# Substitutions in a nanobody against an Nlp family regulator

The target is a transcriptional regulator of the Nlp family from Rhodospirillales.

Target sequence: MALANQHPEDVKAAVRKTGITLTALGIRAGIPGATVRKCLYTPCPKGNRVVADYLGLDLFALWPEWYDRDGNRLSSRSRKTSAARSAGHRQKAAAA

Starting nanobody, numbered sequentially along the chain: EVQLVESGGGLVQAGGSLRLSCVASGITVESSQLAWYRQPPGNERDWVATIFGDGTLSADSVKGRFTVSRDNAKNTLYLQMNSLEPEDTATYYCWDNANKIWGQGTLVTVSS

In silico complex, binder last:
Amino acid sequence: MALANQHPEDVKAAVRKTGITLTALGIRAGIPGATVRKCLYTPCPKGNRVVADYLGLDLFALWPEWYDRDGNRLSSRSRKTSAARSAGHRQKAAAA
Amino acid sequence: EVQLVESGGGLVQAGGSLRLSCVASGITVESSQLAWYRQPPGNERDWVATIFGDGTLSADSVKGRFTVSRDNAKNTLYLQMNSLEPEDTATYYCWDNANKIWGQGTLVTVSS
Repeated sequence: MALANQHPEDVKAAVRKTGITLTALGIRAGIPGATVRKCLYTPCPKGNRVVADYLGLDLFALWPEWYDRDGNRLSSRSRKTSAARSAGHRQKAAAA
Repeated sequence: EVQLVESGGGLVQAGGSLRLSCVASGITVESSQLAWYRQPPGNERDWVATIFGDGTLSADSVKGRFTVSRDNAKNTLYLQMNSLEPEDTATYYCWDNANKIWGQGTLVTVSS
């Protein structure tokens, strides 16, 4: 309840007030600016870590709805998510 | 040697206000990303607020009530706490993430 994500506009403003844009941050990290912007609205571990590291904060500090105190994703990030990403076991996703 | 020293904690009634200070040495507050954290009794440490250049971010639980600021001439970080509630009771710490340095903390007790 008291653990709500930072509003996307607040995160954007924080980055801007350090002197760069989300697009510039994405270029530095080798990911698209659109990805960095989208990660403020939906869980995207790669983009989320780029933003968090830049601001000197843990993932939990910025997005306690999505990550636990150790920075592990709260929703379906478990063995299933990891296995799907690594092993490429996307049963019928492309066929359906 | 980096050192952070918090002060300004104390006992305050609910609805009251308090301003905490964190005096830094060995670093320059203006160019550092410094933050306030708090640890309620018997609980884990929680992020409160961070200052970034000319802007700030604050945890949702304190937004609108707490304001972080700094005075570069005094090399000091501040936390202005308004509309205090008993759940704000905690030891408040200043944190420098780059050097991994905590201050000693200052206790804030909010009575109902």

All structures and outcomes here come from computational predictions, not measurements.

## S31->Y + G55->A + S58->Y + N97->Y

Together, these four substitutions are expected to help. In the binder's CDR2, A55 adds a methyl group against target A14, where glycine only grazed target K17. In CDR3, N97 barely reached target G56, whereas Y97 rests on it and hydrogen-bonds to target D53. Binder position 58 keeps its backbone hydrogen bond to target Q6, and position 31 makes no steady contact either way.

Elsewhere, binder Q33 gains a hydrogen bond to the backbone of target Y54, binder F52 trades target A14 and L55 for Y54, and binder K63 loses its bond to target Q6. The added contacts plausibly explain the gain, though no single substitution can be credited. This mutant becomes the parent.

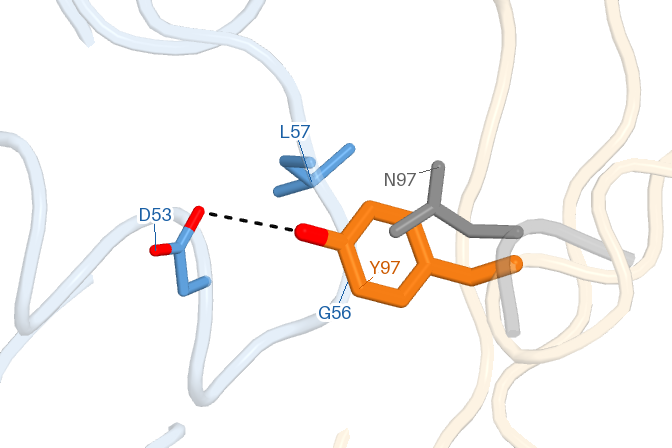
N97->Y near target D53, G56 and L57, with the old binder laid onto the new pose (old side chain gray, new orange, target blue). Throughout, dashed lines are the polar contacts of just the one model drawn; only those that persist from model to model count as bonds in the text.

## Q33->T + D54->G

This pair is expected to hurt badly, leaving no reliable placement on the target. Threonine is shorter than the glutamine that reached the backbone of target Y54. Glycine removes a negative charge near target K17 and may loosen CDR2. The two effects cannot be separated here.

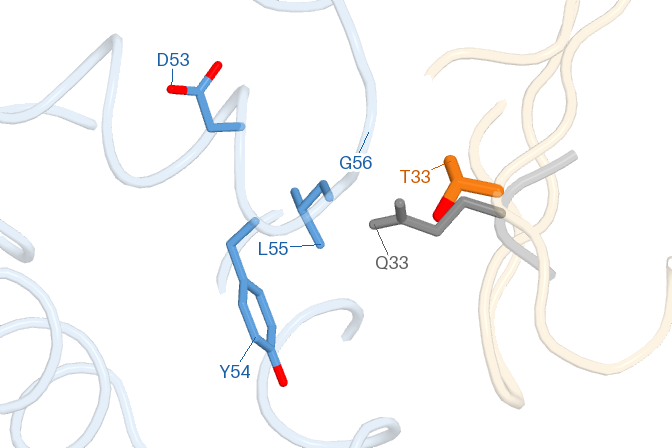
Q33->T beside target D53, Y54, L55 and G56.

## T50->V + D54->Q + A55->N + Y58->T

These CDR2 substitutions are expected to hurt greatly, and the complex becomes uncertain. In the parent, binder T50 lies against target L57, and binder A55 against target A14. Valine preserves threonine's shape, but asparagine brings a larger, polar group to a contact between two alanines, which may fit poorly.

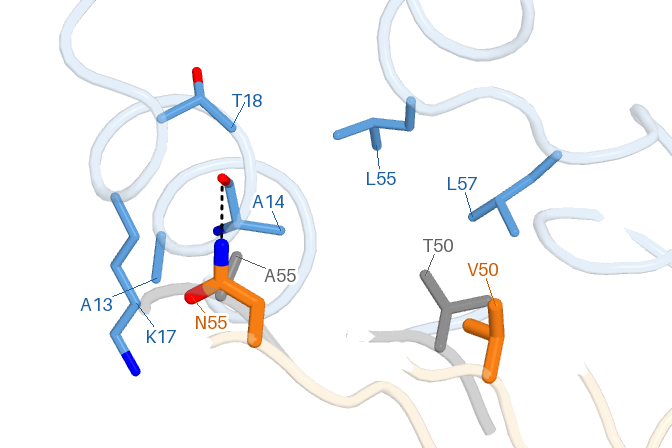
A55->N + T50->V with target A14, K17, T18 and L57.

## F52->Y + A55->V

Although each adds little bulk, the two are expected to hurt severely. No dependable pose emerges, so the explanation rests on the parent. Tyrosine adds a hydroxyl to the ring that meets target T18 and Y54, while branched valine may crowd the target helix at A14.

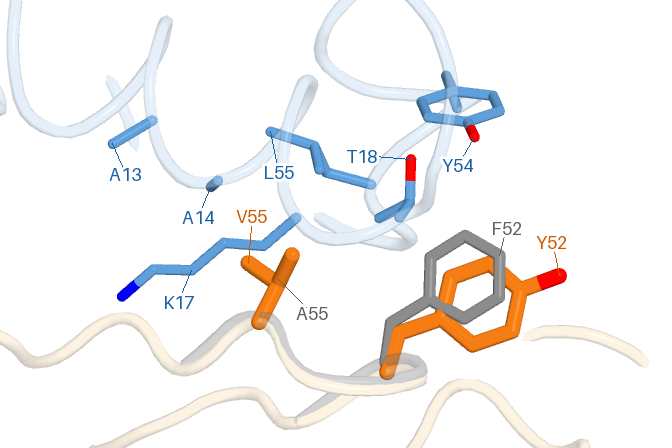
F52->Y + A55->V laid onto the parent's pose, near target A14, T18 and Y54.

## F52->H + A55->Y + L57->T + Y97->T

This mutant is expected to hurt a great deal and cannot be placed with confidence. It puts a large ring in alanine's place facing target A14. It also shortens binder L57, which covered target D10 and A14, and binder Y97, which reached target D53. Crowding and lost packing could both contribute.

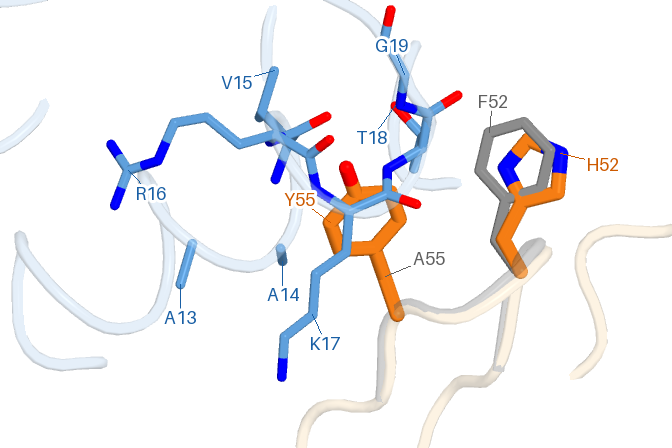
F52->H + A55->Y laid onto the parent's pose, along target A13 through G19.

## Q33->N + F52->Y + D54->Y + Y97->L

The combination is expected to hurt substantially. The binder shifts, with its Y52 lying against target A14, T18 and L55 and hydrogen-bonding to the backbone of the last. However, binder N33 and L97 lack the parent's hydrogen bonds to target Y54 and D53, and the new tyrosine at 54 only skims target K17.

Binder A55 slides from target A14 to K17, while binder T50 and E44 lose their packing against target L57 and R69, respectively. The new contacts apparently cannot repay losses spread across the interface.

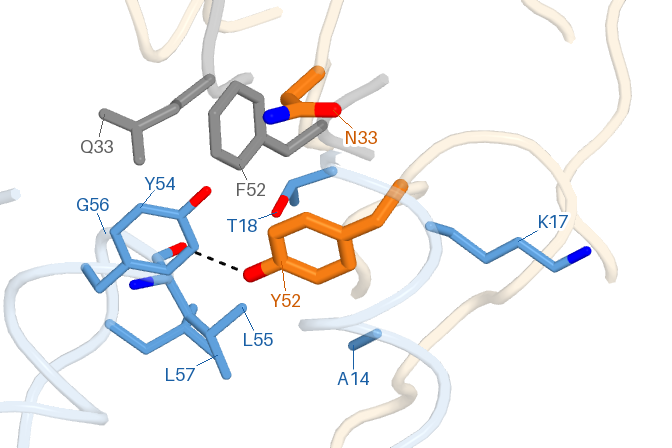
F52->Y + Q33->N with target A14, T18, Y54 and L55.

## F52->I + Y97->N

These two are expected to make little difference. Binder I52 retains target T18 but gives up target Y54, and binder N97 meets target G56 without bonding to target D53. Binder T50 also loses its contact. This suggests that neither aromatic ring is essential. The parent stays.

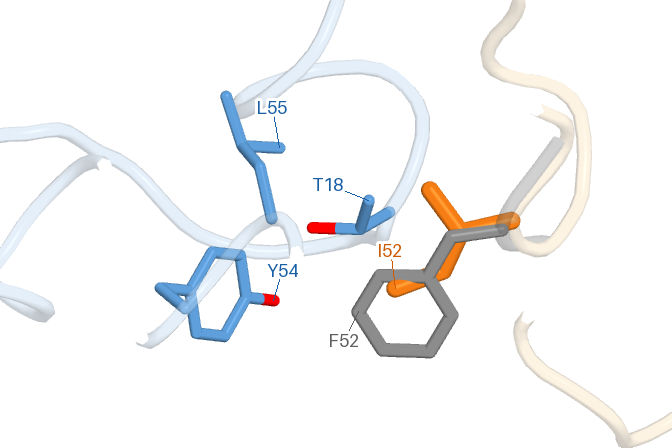
F52->I beside target T18, Y54 and L55.

## A55->Y + Y58->N

This pairing is expected to hurt sharply, with no convincing complex predicted. Binder position 58 bonds to target Q6 through its backbone, which asparagine could in principle still do. A tyrosine crowding target A14 is the more obvious suspect, though it is not tested alone.

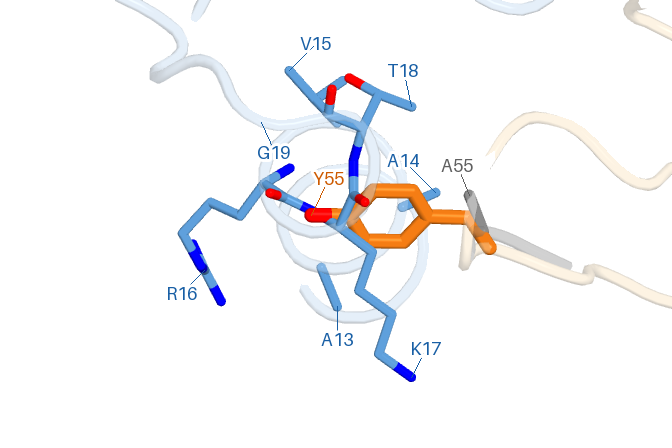
A55->Y laid onto the parent's pose, along target A13 through G19.

## Q33->F + T50->W + L57->W + Y97->D

Three large rings and an acid are expected to hurt heavily, and the pose is unresolved. The tryptophans may be too big for the parent's contacts with target L57, D10 and A14. Phenylalanine cannot supply glutamine's hydrogen bond, and aspartate could repel target D53.

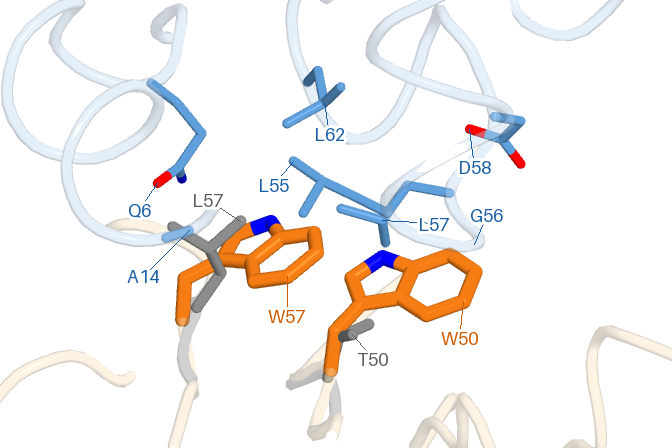
L57->W + T50->W laid onto the parent's pose, near target Q6, A14, L55 and L57.

## T50->L + Y97->N

The expected effect is roughly neutral. Leucine maintains binder position 50's contact with target L57, a natural pairing of hydrophobic side chains. Binder N97 only brushes target D53 and G56, while binder Q33 gains a hydrogen bond to the backbone of target L55. Again the tyrosine at 97 looks dispensable, but neither substitution is kept.

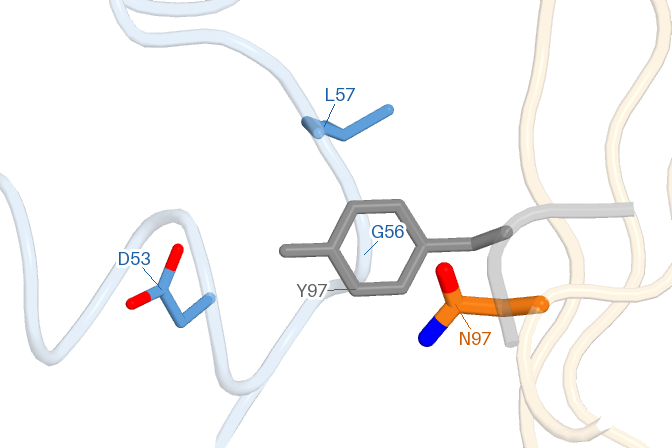
Y97->N beside target D53, G56 and L57.

## D54->G + A55->V + L57->F + Y97->S

This set is expected to hurt considerably and yields no trustworthy pose. Binder A55 and L57 both rest on target A14 in the parent, so enlarging both may push CDR2 off that helix. The negative charge near target K17 disappears as well.

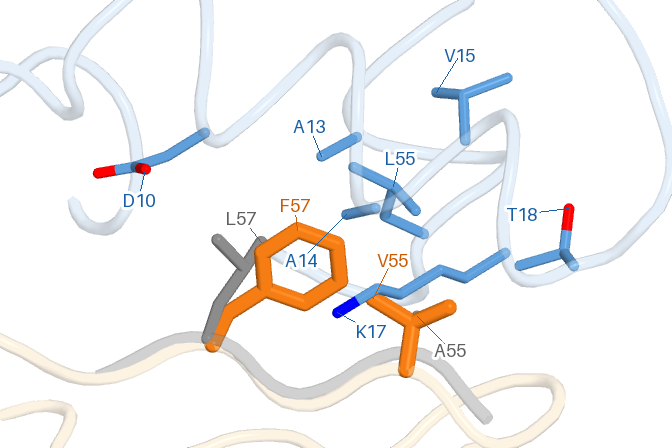
L57->F + A55->V laid onto the parent's pose, near target D10, A14 and K17.

## F52->Y + D54->W + L57->W + Y97->R

These four are expected to hurt badly, and their contacts cannot be assigned reliably. Binder A55 is untouched, but tryptophans now flank it, replacing the aspartate near target K17 and the leucine on target D10 and A14. The helix face may not accommodate that much bulk.

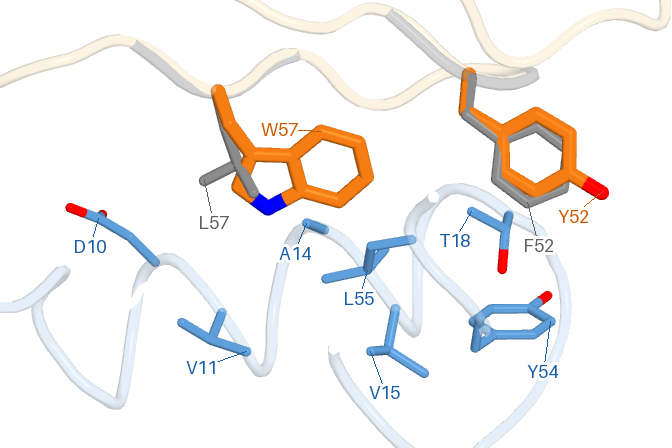
L57->W + F52->Y laid onto the parent's pose, near target D10, A14, T18 and Y54.

## A55->P + Y58->F

Together these are expected to hurt severely, leaving the binder's position in doubt. Phenylalanine removes only a hydroxyl, which the backbone bond to target Q6 does not use. Proline restricts the backbone and removes an amide hydrogen, so it may distort the turn facing target A14.

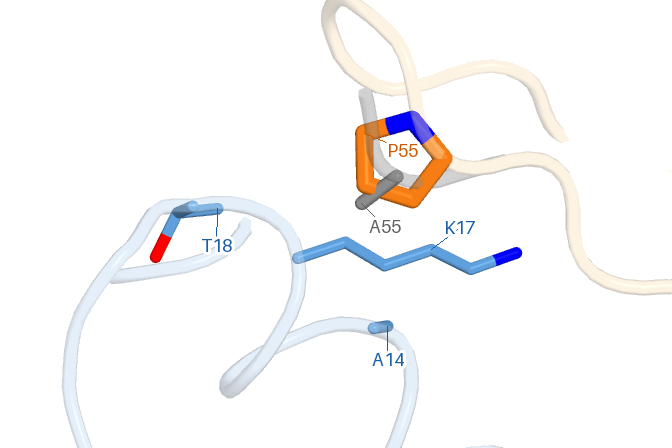
A55->P beside target A14, K17 and T18.

## Q33->P + D54->S + L57->I + Y58->G

This mutant is expected to hurt greatly, and no clear arrangement is predicted. Proline cannot replace glutamine's bond to target Y54, and isoleucine reshapes the contact with target D10 and A14. Glycine may loosen the stretch of binder backbone that meets target Q6.

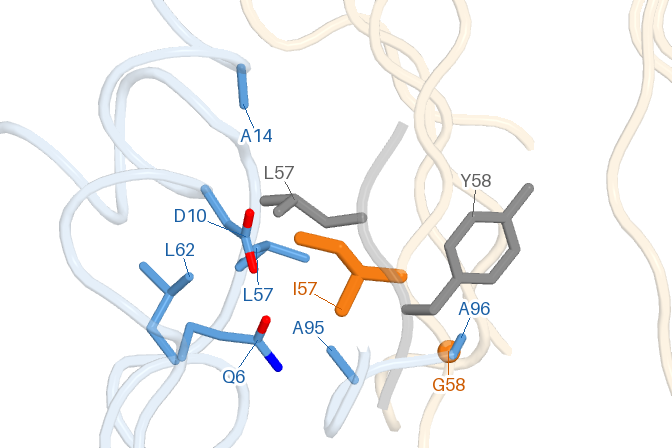
L57->I + Y58->G with target Q6, D10, A14 and L57.

## F52->M + A55->P + Y58->G + A59->I

Remodelling CDR2 this way is expected to hurt a lot. Without a credible pose, the cause is uncertain. Proline and glycine both alter backbone preferences, near target A14 and Q6 respectively, and isoleucine adds bulk where binder A59 only grazed target Q6.

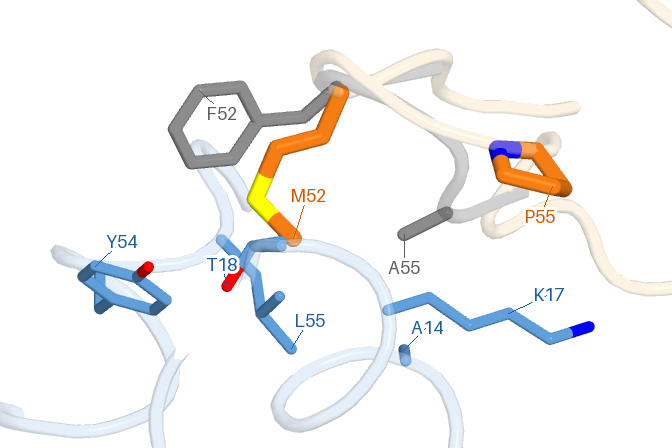
F52->M + A55->P laid onto the parent's pose, near target A14, T18 and Y54.

## T50->D + F52->M + A55->V + Y58->F

These substitutions are expected to hurt heavily, again without a settled pose. Aspartate would put a charge against hydrophobic target L57, where threonine and leucine are both tolerated. Valine once more enlarges the side chain facing target A14.

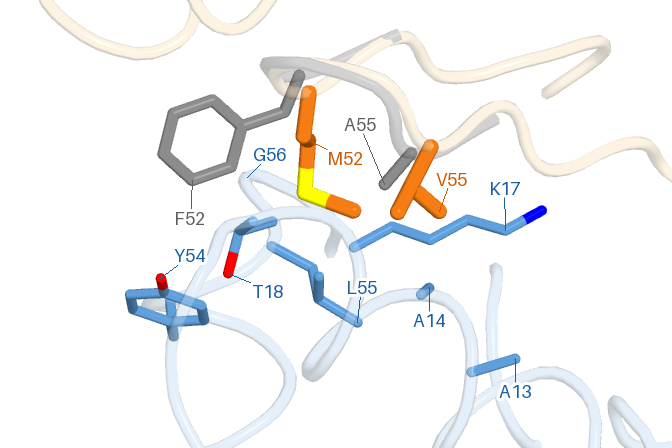
F52->M + A55->V laid onto the parent's pose, near target A14, K17, T18 and Y54.

## Q33->T + F52->K

This pair is expected to help. Binder K52 preserves the packing against target T18 and Y54 and adds a hydrogen bond to the backbone of target Y54. Binder T33 gives up glutamine's bond to that same residue and only brushes target L55 and G56. Binder A55 gains contact with target K17, while binder Y97 loses its bond to target D53.

Lysine plausibly suits this spot because its hydrocarbon stem can pack while its amine reaches a carbonyl near the end of a target helix. Neither substitution is tested alone, but threonine's acceptance here casts suspicion on the glycine in Q33->T + D54->G. Both substitutions carry forward into the new parent.

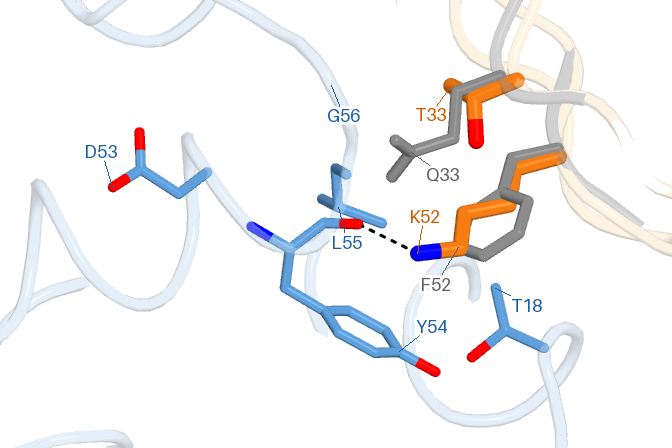
F52->K + Q33->T with target T18, Y54, L55 and G56.

## T33->N + K52->S + D54->N + Y58->D

Relative to the new parent, these are expected to hurt sharply, and the predicted complex loses definition. Serine is probably too short to replace lysine's packing and hydrogen bond. Asparagine neutralizes binder D54, which in this parent lies against positively charged target K17.

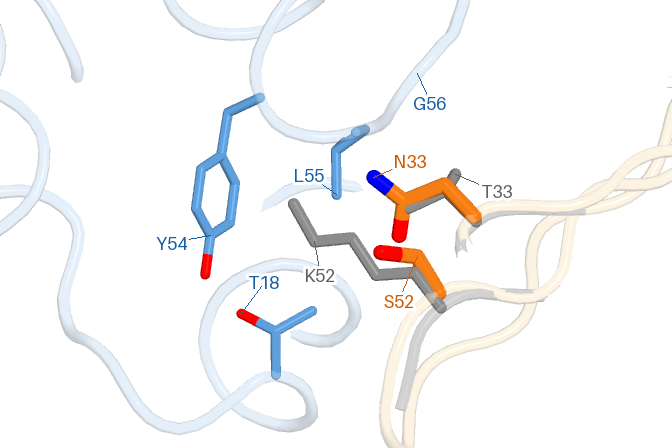
K52->S + T33->N laid onto the parent's pose, near target T18, Y54, L55 and G56.

## L57->I + Y97->K

The two are expected to hurt substantially. Binder I57 keeps target A14 but exchanges target D10 for target L57. Binder K97 still rests on target G56 and adds a hydrogen bond to the backbone of target D53. Losing target D10 may matter, but these contacts do not readily explain so large a decline. The parent is retained.

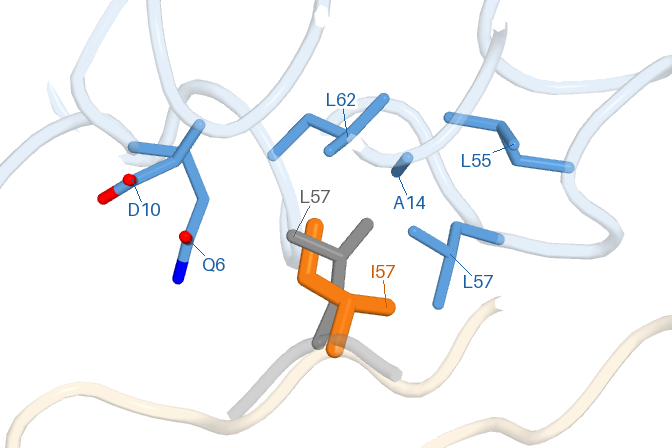
L57->I with target Q6, D10, A14 and L57.

## What this target wants from a binder

The best design carries S31->Y + Q33->T + F52->K + G55->A + S58->Y + N97->Y, which together are expected to help greatly relative to the start.

Final sequence: EVQLVESGGGLVQAGGSLRLSCVASGITVEYSTLAWYRQPPGNERDWVATIKGDATLYADSVKGRFTVSRDNAKNTLYLQMNSLEPEDTATYYCWDYANKIWGQGTLVTVSS

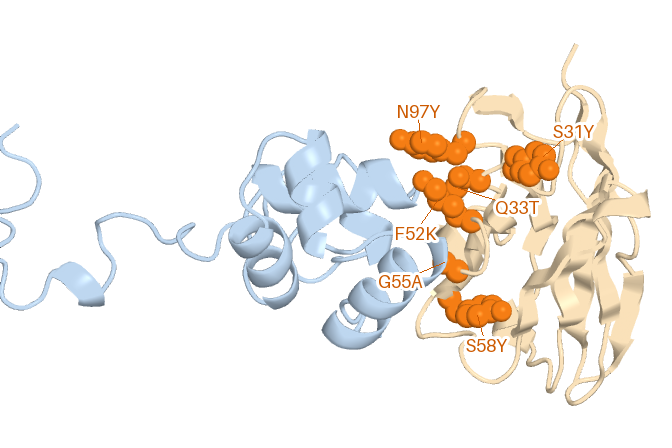
The final complex, with the target pale blue, the binder pale orange and side chains that differ from the start as orange spheres.

The predictions favor an interface carried by CDR2 and the neighboring framework. Binder W47 lies against target Q6, L57 and A61, and binder E44 against target R69. Binder D46 and K63 form salt bridges with target R69 and D10, respectively. None of these framework positions is varied here.

In CDR2, they favor small alanine at 55 against target A14 and K17, aspartate at 54 beside target K17, and leucine at 57 over target D10 and A14. Tyrosine is favored at 58, although its bond to target Q6 uses only the backbone. Lysine at binder position 52, paired with threonine at 33, provides both packing and a hydrogen bond. There is more latitude at binder position 50, which accepts threonine or leucine, and at 97, which accepts tyrosine or asparagine.

The predictions disfavor proline or anything larger than alanine at binder position 55, bulky rings at 54 or 57, and more generally any tested replacement of binder D54, L57 or Y58. Every such mutant is expected to hurt badly, but each carries several substitutions, so these warnings are inferred from recurring patterns.